A minibinder against a plasmid stabilization protein from the DPANN group

Target sequence: MYEIFLQPPAEHFIKNLIKEKQKKILDKIEELSENPQKGHELLGRLKGLRSLRIDTYRVIYKIKSAKLIVYVLSVGNRGNVYSKNIQNP

Starting binder sequence: MSVEERVAKLQEFLRALTAAFREIERAGRAASKRRINDLILDVNDNYAYVMEVLRDMRRAGDDDREHLRQLRDMKRRLEAMIARLSEMYDAQ

Predicted complex (target, then binder):
């Protein structure tokens, strides 16, 4: 079972949503604790990251298998998720 | 959703992605890294959907030749877009 850490960009985006949307996104992120492979792998410049689609939202995350950790790097609307401040932990 | 319906939807998305890709190519250096990256993410989503349909067909023993040809062509085109957009991102 993986431990999940939300990075500041993801946390800030989620906090600005209405509570219904916050709960939906957080519930889906929590599913990554038991199935971190649920999102699809990203190719190209984003190789090593994964994307999980939730309605019109996209969660970008990275799996640290040796540590049993999932770092949730960002959350956003489709087409707006990526930020220049996303760092691989 | 049937494989036929999924392929038709993917073809619609591919046309939209191709148009967006051409706009970024025309913009050249005027295209921001954010705009390029947003398209990379959209193209990746559709690539994953193509792979999902191919996986579902394999698991069901569905070997319809025309659908497989269409999906493999879409896969190739989406991979090329990701590679090219990644190069353009790095060049900005």
């Amino acid at each position: 079972m993986y431990e999940i850490f939300l990075q500041p960009p993801a946390e800030h985006f989620i906090k600005n949503l209405i509570k219904e949307k916050q709960k939906k996104i957080l519930d889906k992120i929590e599913e990554l604790s038991e199935n971190p492979q649920k999102g699809h792998e990203l190719l190209g410049r984003l190789k090593g990251l994964r994307s999980l689609r939730i309605d019109t939202y996209r969660v970008i995350y990275k799996i640290k298998s040796a540590k049993l950790i999932v770092y949730v790097l960002s959350v956003g609307n489709r087409g707006n998720v990526y930020s220049k401040n996303i760092q691989n932990p | 959703m049937s494989v036929e319906e999924r392929v038709a939807k993917l073809q619609e998305f591919l046309r939209a992605l191709t148009a967006a890709f051409r706009e970024i190519e025309r913009a050249g250096r005027a295209a921001s890294k954010r705009r390029i990256n947003d398209l990379i993410l959209d193209v990746n989503d559709n690539y994953a959907y193509v792979m999902e349909v191919l996986r579902d067909m394999r698991r069901a023993g569905d070997d319809d030749r025309e659908h497989l040809r269409q999906l493999r062509d879409m896969k190739r085109r989406l991979e090329a877009m990701i590679a090219r957009l990644s190069e353009m991102y790095d060049a900005q």

The site on the target comprised the loop from H40 to L46, a strand surface bearing R58 and I60, and a later loop around V81 and Y82. The 92-residue binder approached it mainly with helix 2. Binder I40 and L41 lay against target L46, binder N44 hydrogen-bonded to the backbone of target L43, and binder D42 and D45 paired with target R58. From helix 3, S86 and Y89 met target R45. All structures and effects described here came from computation, not from experiment. Each mutant was compared with the reference, the best design up to that point.

The replacements D38->R and Y47->H raised the predicted affinity. Binder D38 had made no lasting contact, whereas the arginine reached target G79, and the histidine rested on target L43 as the tyrosine had. The binder also shifted, bringing its F13 against target I86 and Q87. The added packing may have explained the gain, and this mutant became the reference.

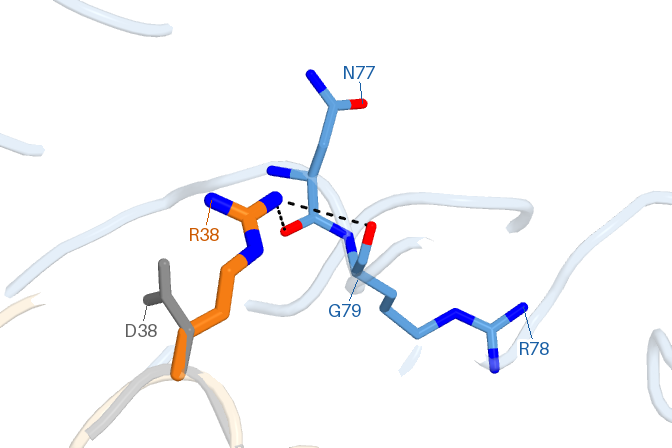
D38->R near target N77, R78 and G79, with the old side chain in gray, the new one in orange and target residues in blue. These views use one predicted model apiece and draw its polar contacts as dashes; the discussion ignores those that don't recur across predictions.

With N44->Y and Y89->E, predicted affinity fell sharply and no reliable complex was modelled. Binder N44 had touched target L42 and bonded to the backbone of L43, a close fit that a bulky ring probably could not reproduce. Glutamate, although opposite in charge to target R45, lacked the ring that binder Y89 had laid against it.

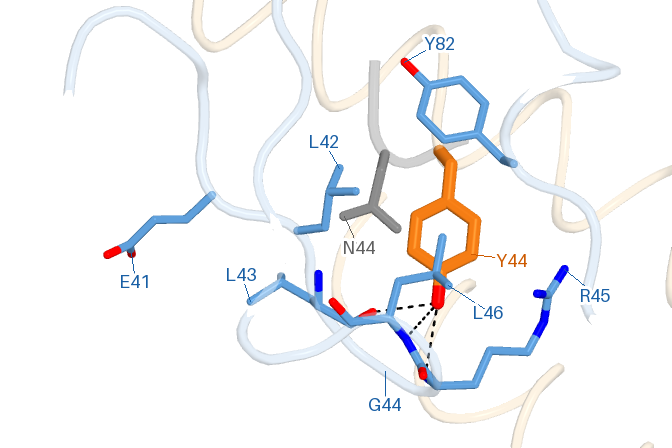
N44->Y beside target L42, L43 and G44.

The mutant K9->H, L41->Q, N44->D had far lower predicted affinity and no dependable binding orientation. Binder K9 had only grazed the target. Glutamine, however, put a polar group where L41 had met target L42, L46 and R58, and aspartate lacked the amide with which N44 could donate a hydrogen bond.

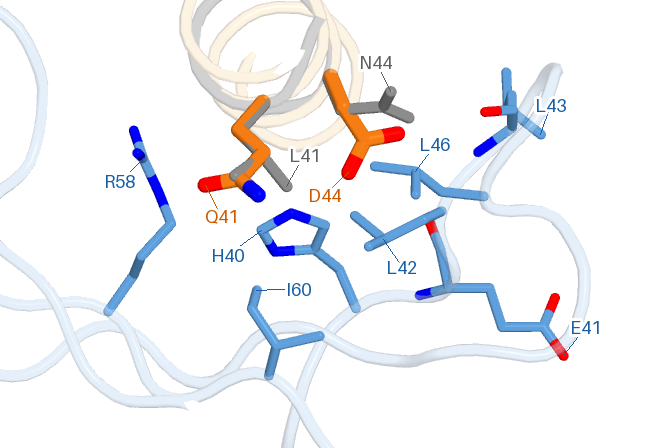
L41->Q and N44->D, overlaid on the earlier complex, near target L42, L43 and L46.

Combining M1->Y with L41->R also lowered predicted affinity greatly. Binder residue 1 lost touch with target P89, and the arginine exchanged the leucine's contacts for target Y82. The binder moved, gaining contacts with target R53 but breaking the links from its D42 to target R58 and its D45 to target H40. A positive charge seemed ill suited to this hydrophobic patch bordered by arginine.

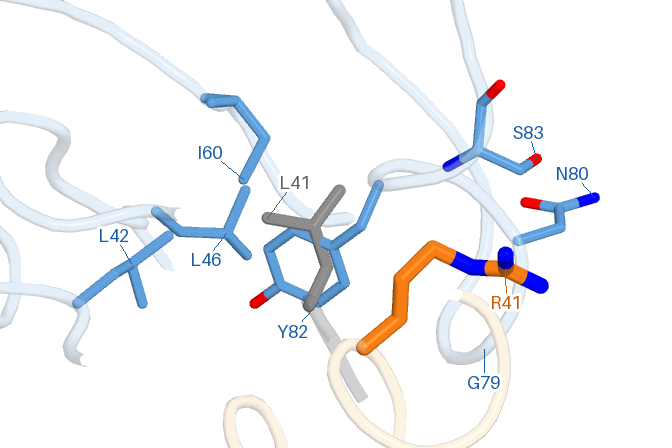
L41->R near target L42, L46 and Y82.

Predicted affinity was lower for L17->K, L41->Y and N44->S. In a different binding orientation, the tyrosine packed on target L42, L46 and Y82 and bonded to the loop backbone. These gains apparently did not offset the losses, as the lysine gave up target V81 and the short serine lost the bond to target L43.

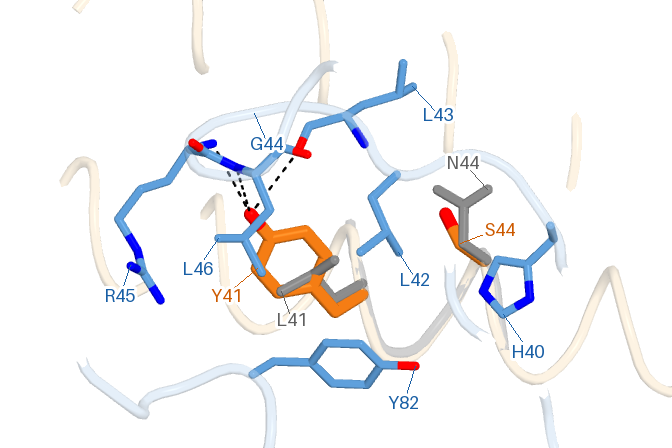
L41->Y and N44->S, with the old binder overlaid, near target L42, L43, L46 and Y82.

H47->D together with E79->F brought a large drop in predicted affinity. The aspartate bonded to target H40 but no longer covered target L43, which the phenylalanine, like the glutamate before it, only brushed. Binder F13 and L17 also lost their contacts as the binder shifted. The result suggested that target L43 was better served by a ring at position 47.

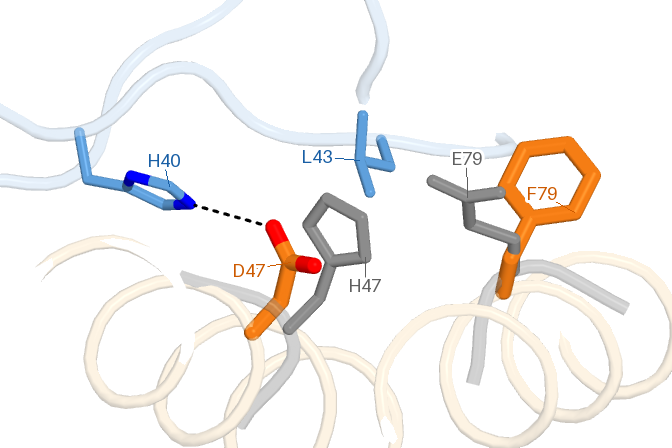
H47->D and E79->F with target H40 and L43.

For F13->K, D42->E and Y89->M, predicted affinity was much lower. The lysine traded hydrophobic packing for a position near the like charge of target R78. The glutamate lost the aspartate's hold on target R58 and G79, and the methionine touched target R45 without the tyrosine's hydrogen bond. New salt bridges elsewhere in the shifted complex did not appear to compensate.

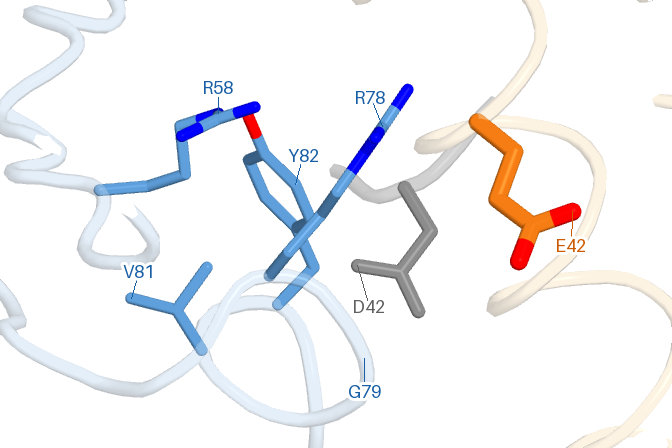
D42->E near target R58, R78 and G79.

The pair A31->V and N37->D gave higher predicted affinity and was carried forward. Binder residue 31 made no steady contact in either form, but at 37 a hydrogen bond to target R45 became a salt bridge. Adding charge without changing size was the likely benefit. The gain came even though a shift removed the contacts of binder F13 and L17.

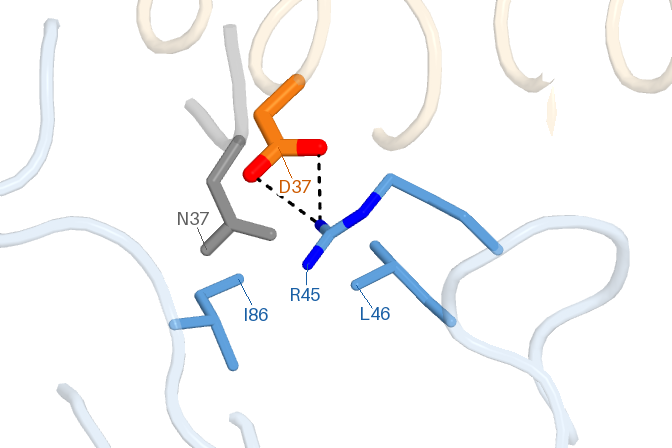
N37->D with target R45, L46 and I86.

Predicted affinity dropped steeply with R34->D, H47->R and Y89->L. Binder R34 had packed on target V81 and bonded to the backbone of Y82 and S83, and the short aspartate did neither. The other new side chains kept their partners, target L43 and R45, but binder L41 and D42 lost target R58. Weakening at both places probably contributed.

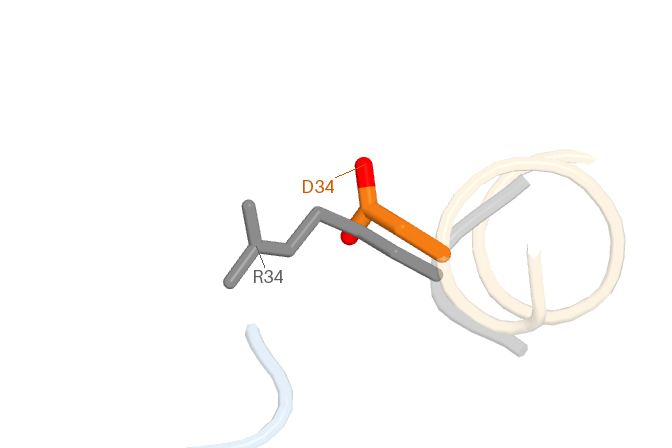
R34->D, with the old binder overlaid and no target residue close enough to be drawn.

E4->R, F21->L and E52->Q increased the predicted affinity, and this mutant became the reference. None of these binder positions made steady contact with the target before or after, so the contacts did not explain the improvement.

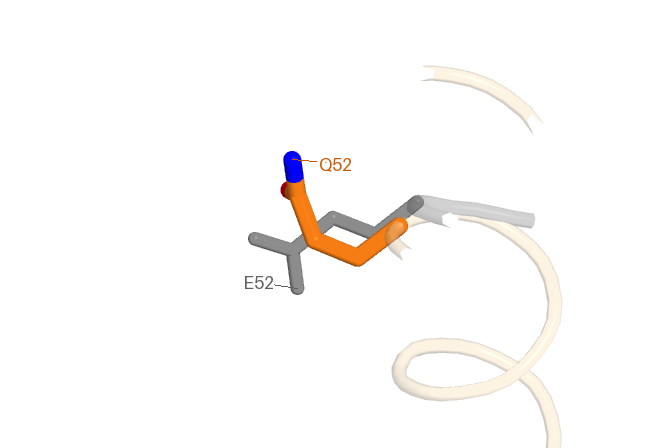
E52->Q, with no target residue close enough to be drawn.

The replacements D37->Y and Y89->I left predicted affinity far lower. The new tyrosine spread over target R45, L46, Y82 and Q87, but target R45 lost both its salt bridge to binder residue 37 and its hydrogen bond to residue 89. Binder L41 also lost part of its packing. Broader contact, and a new salt bridge from binder D90, seemed a poor exchange for these interactions.

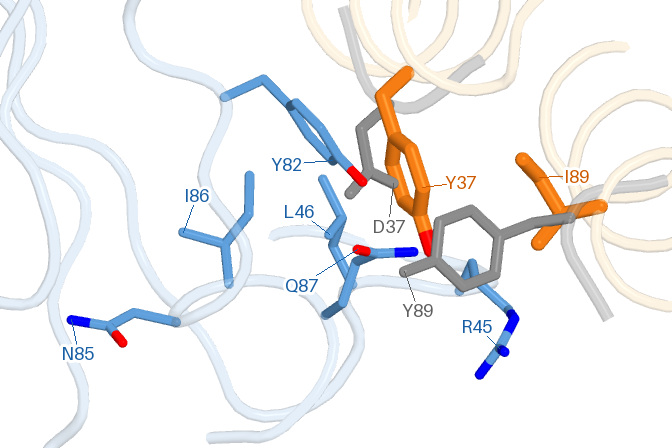
D37->Y and Y89->I near target R45, L46, Y82 and Q87.

With R34->Q and R38->W, predicted affinity was essentially unchanged, and the reference was retained. The glutamine still touched target V81 and added a hydrogen bond to N85. The tryptophan packed on target R58, N77, R78 and Y82, where the arginine had only skimmed the loop. The contacts did not reveal why these additions brought no gain.

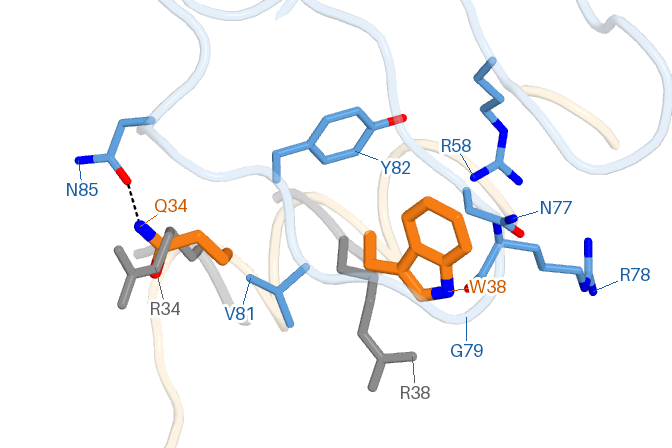
R38->W and R34->Q near target R58, R78, V81, Y82 and N85.

A severe loss of predicted affinity followed N44->V and D45->Y, and the binder could not be placed with confidence. Valine had no side-chain group to bond to the backbone of target L43. Tyrosine substituted a large neutral ring for the carboxylate that had engaged target H40, R58 and R78. Either change could have been responsible.

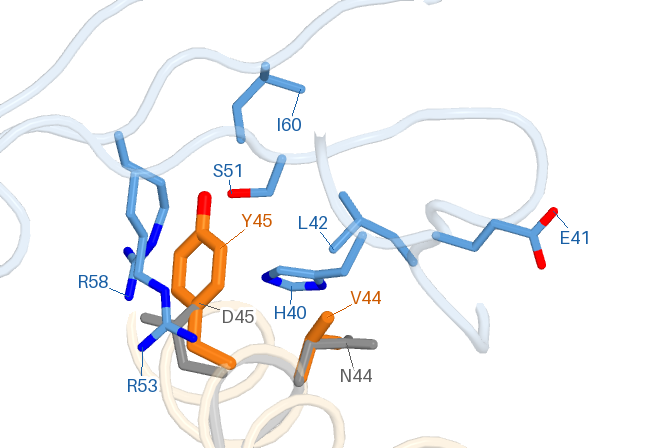
D45->Y and N44->V, overlaid on the earlier complex, near target H40, L42 and R58.

The mutant D45->Q, H47->R, A48->L likewise had much lower predicted affinity and no reliable complex. Glutamine removed the charge facing target R58 and R78, arginine replaced the ring on target L43, and leucine may have crowded target H40, against which the small alanine had fitted.

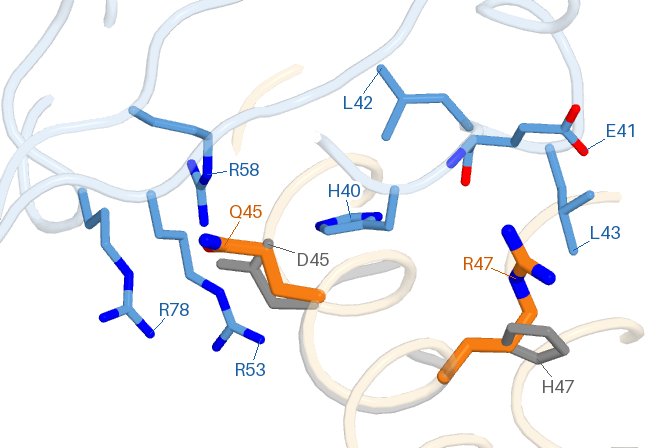
D45->Q and H47->R, overlaid on the earlier complex, near target H40, L43, R58 and R78.

K33->R, D42->E and D45->E preserved every charge yet lowered predicted affinity. Binder residue 33 remained marginal to the interface. E42 again failed to pair with target R58, while E45 kept that partner but lost target H40 and R78. The shorter aspartates appeared to position their carboxylates better.

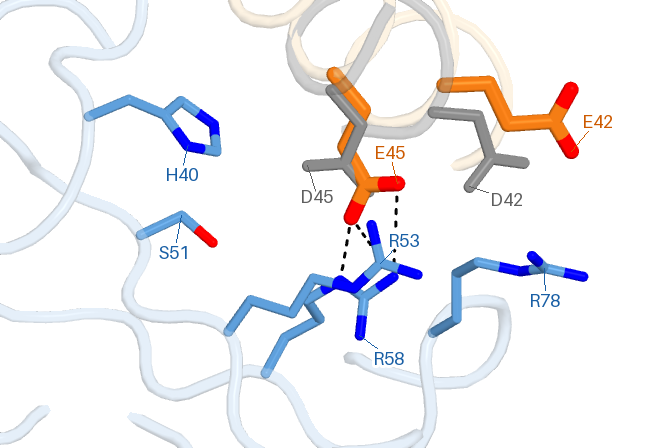
D45->E and D42->E near target H40, R58 and R78.

Predicted affinity was greatly reduced by R38->L, L41->P and S86->T, with no trustworthy placement of the binder. Proline removed the side chain that had packed on target L42, L46, R58 and I60, and probably distorted helix 2. Binder R38 had made only slight contact, but the branched threonine may have disturbed the fit of S86 against target G44 and R45.

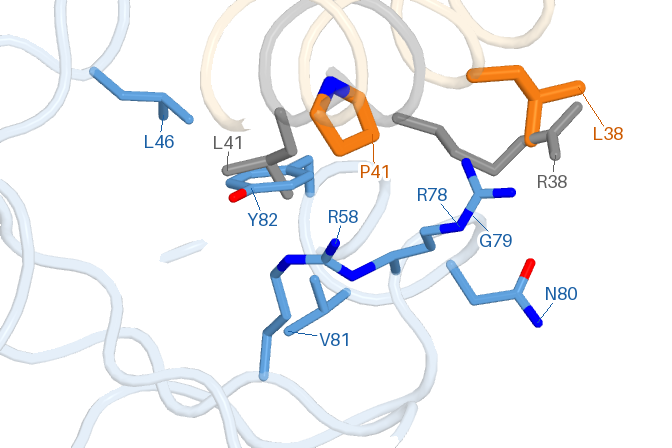
L41->P and R38->L near target L46, R58, V81 and Y82.

R34->Q with L41->M produced far lower predicted affinity. The glutamine slipped off target V81, and the methionine left the leucine's patch for target Y82. As the binder moved, its I40, D42 and D45 each lost an interaction. Since R34->Q had been tolerated alongside R38->W, methionine was the likelier cause, suggesting that shape mattered at 41 as well as hydrophobicity.

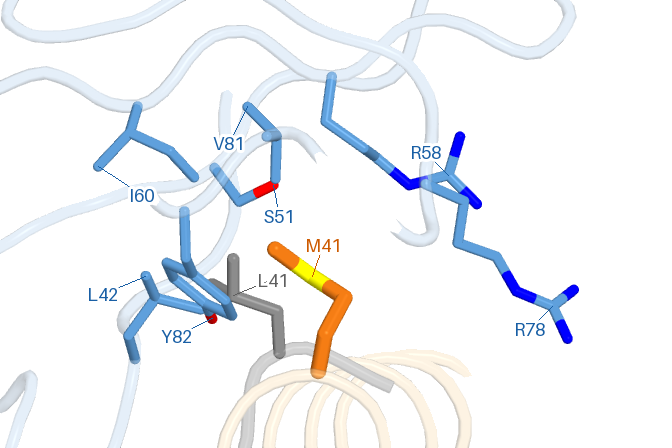
L41->M near target L42, R58, I60 and Y82.

L41->F and D45->L made little difference to predicted affinity and were not carried forward. In a shifted complex, the phenylalanine packed on target L46, I60, V81, Y82 and I86, while the leucine made only glancing contacts. Neither binder residue 42 nor 45 now formed a salt bridge to target R58. Wider hydrophobic packing may have balanced these losses.

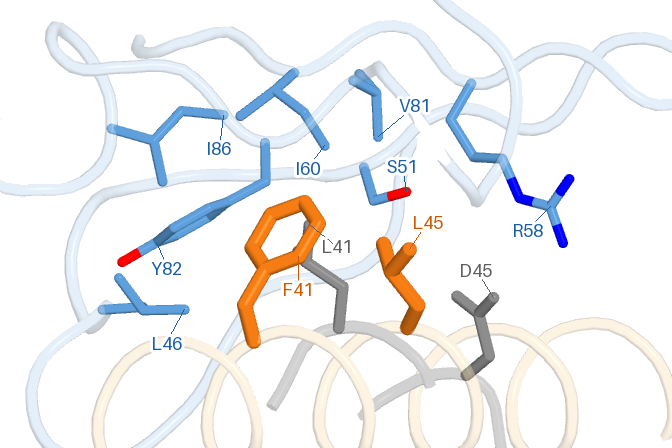
L41->F and D45->L near target L46, R58, I60, V81 and Y82.

The best design therefore carried E4->R, F21->L, A31->V, N37->D, D38->R, Y47->H and E52->Q. Its interface was modelled with confidence, and its predicted affinity was far higher than that of the starting binder.

Final binder sequence: MSVRERVAKLQEFLRALTAALREIERAGRAVSKRRIDRLILDVNDNHAYVMQVLRDMRRAGDDDREHLRQLRDMKRRLEAMIARLSEMYDAQ

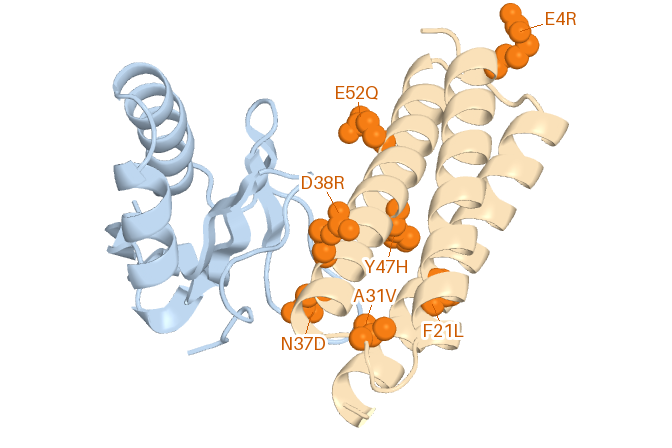
The final complex, with the target in pale blue, the binder in pale orange and side chains that differ from the start as orange spheres.

Overall, the predictions favored a hydrophobic center flanked by short acidic side chains. At the center, binder I40 covered target L46, and leucine at 41 fitted target L42, L46, R58 and I60. Around it, the preferred residues were aspartate at 37 for target R45, at 42 for target R58, and at 45 for target H40, R58 and R78. The target loop was best matched by binder N44 and S86 for backbone hydrogen bonds, H47 and I82 for packing on L43, a small A48 against H40, and Y89 against R45. Binder positions 34 and 38 accepted glutamine and tryptophan together.

The predictions disfavored polar residues, proline or methionine at 41, longer acids at 42 and 45, an acid at 34 or 47, and loss of N44 or Y89, although these changes were always made alongside others. Phenylalanine at 41 with leucine at 45 offered a comparable, more hydrophobic arrangement, but additional contacts alone did not ensure higher predicted affinity.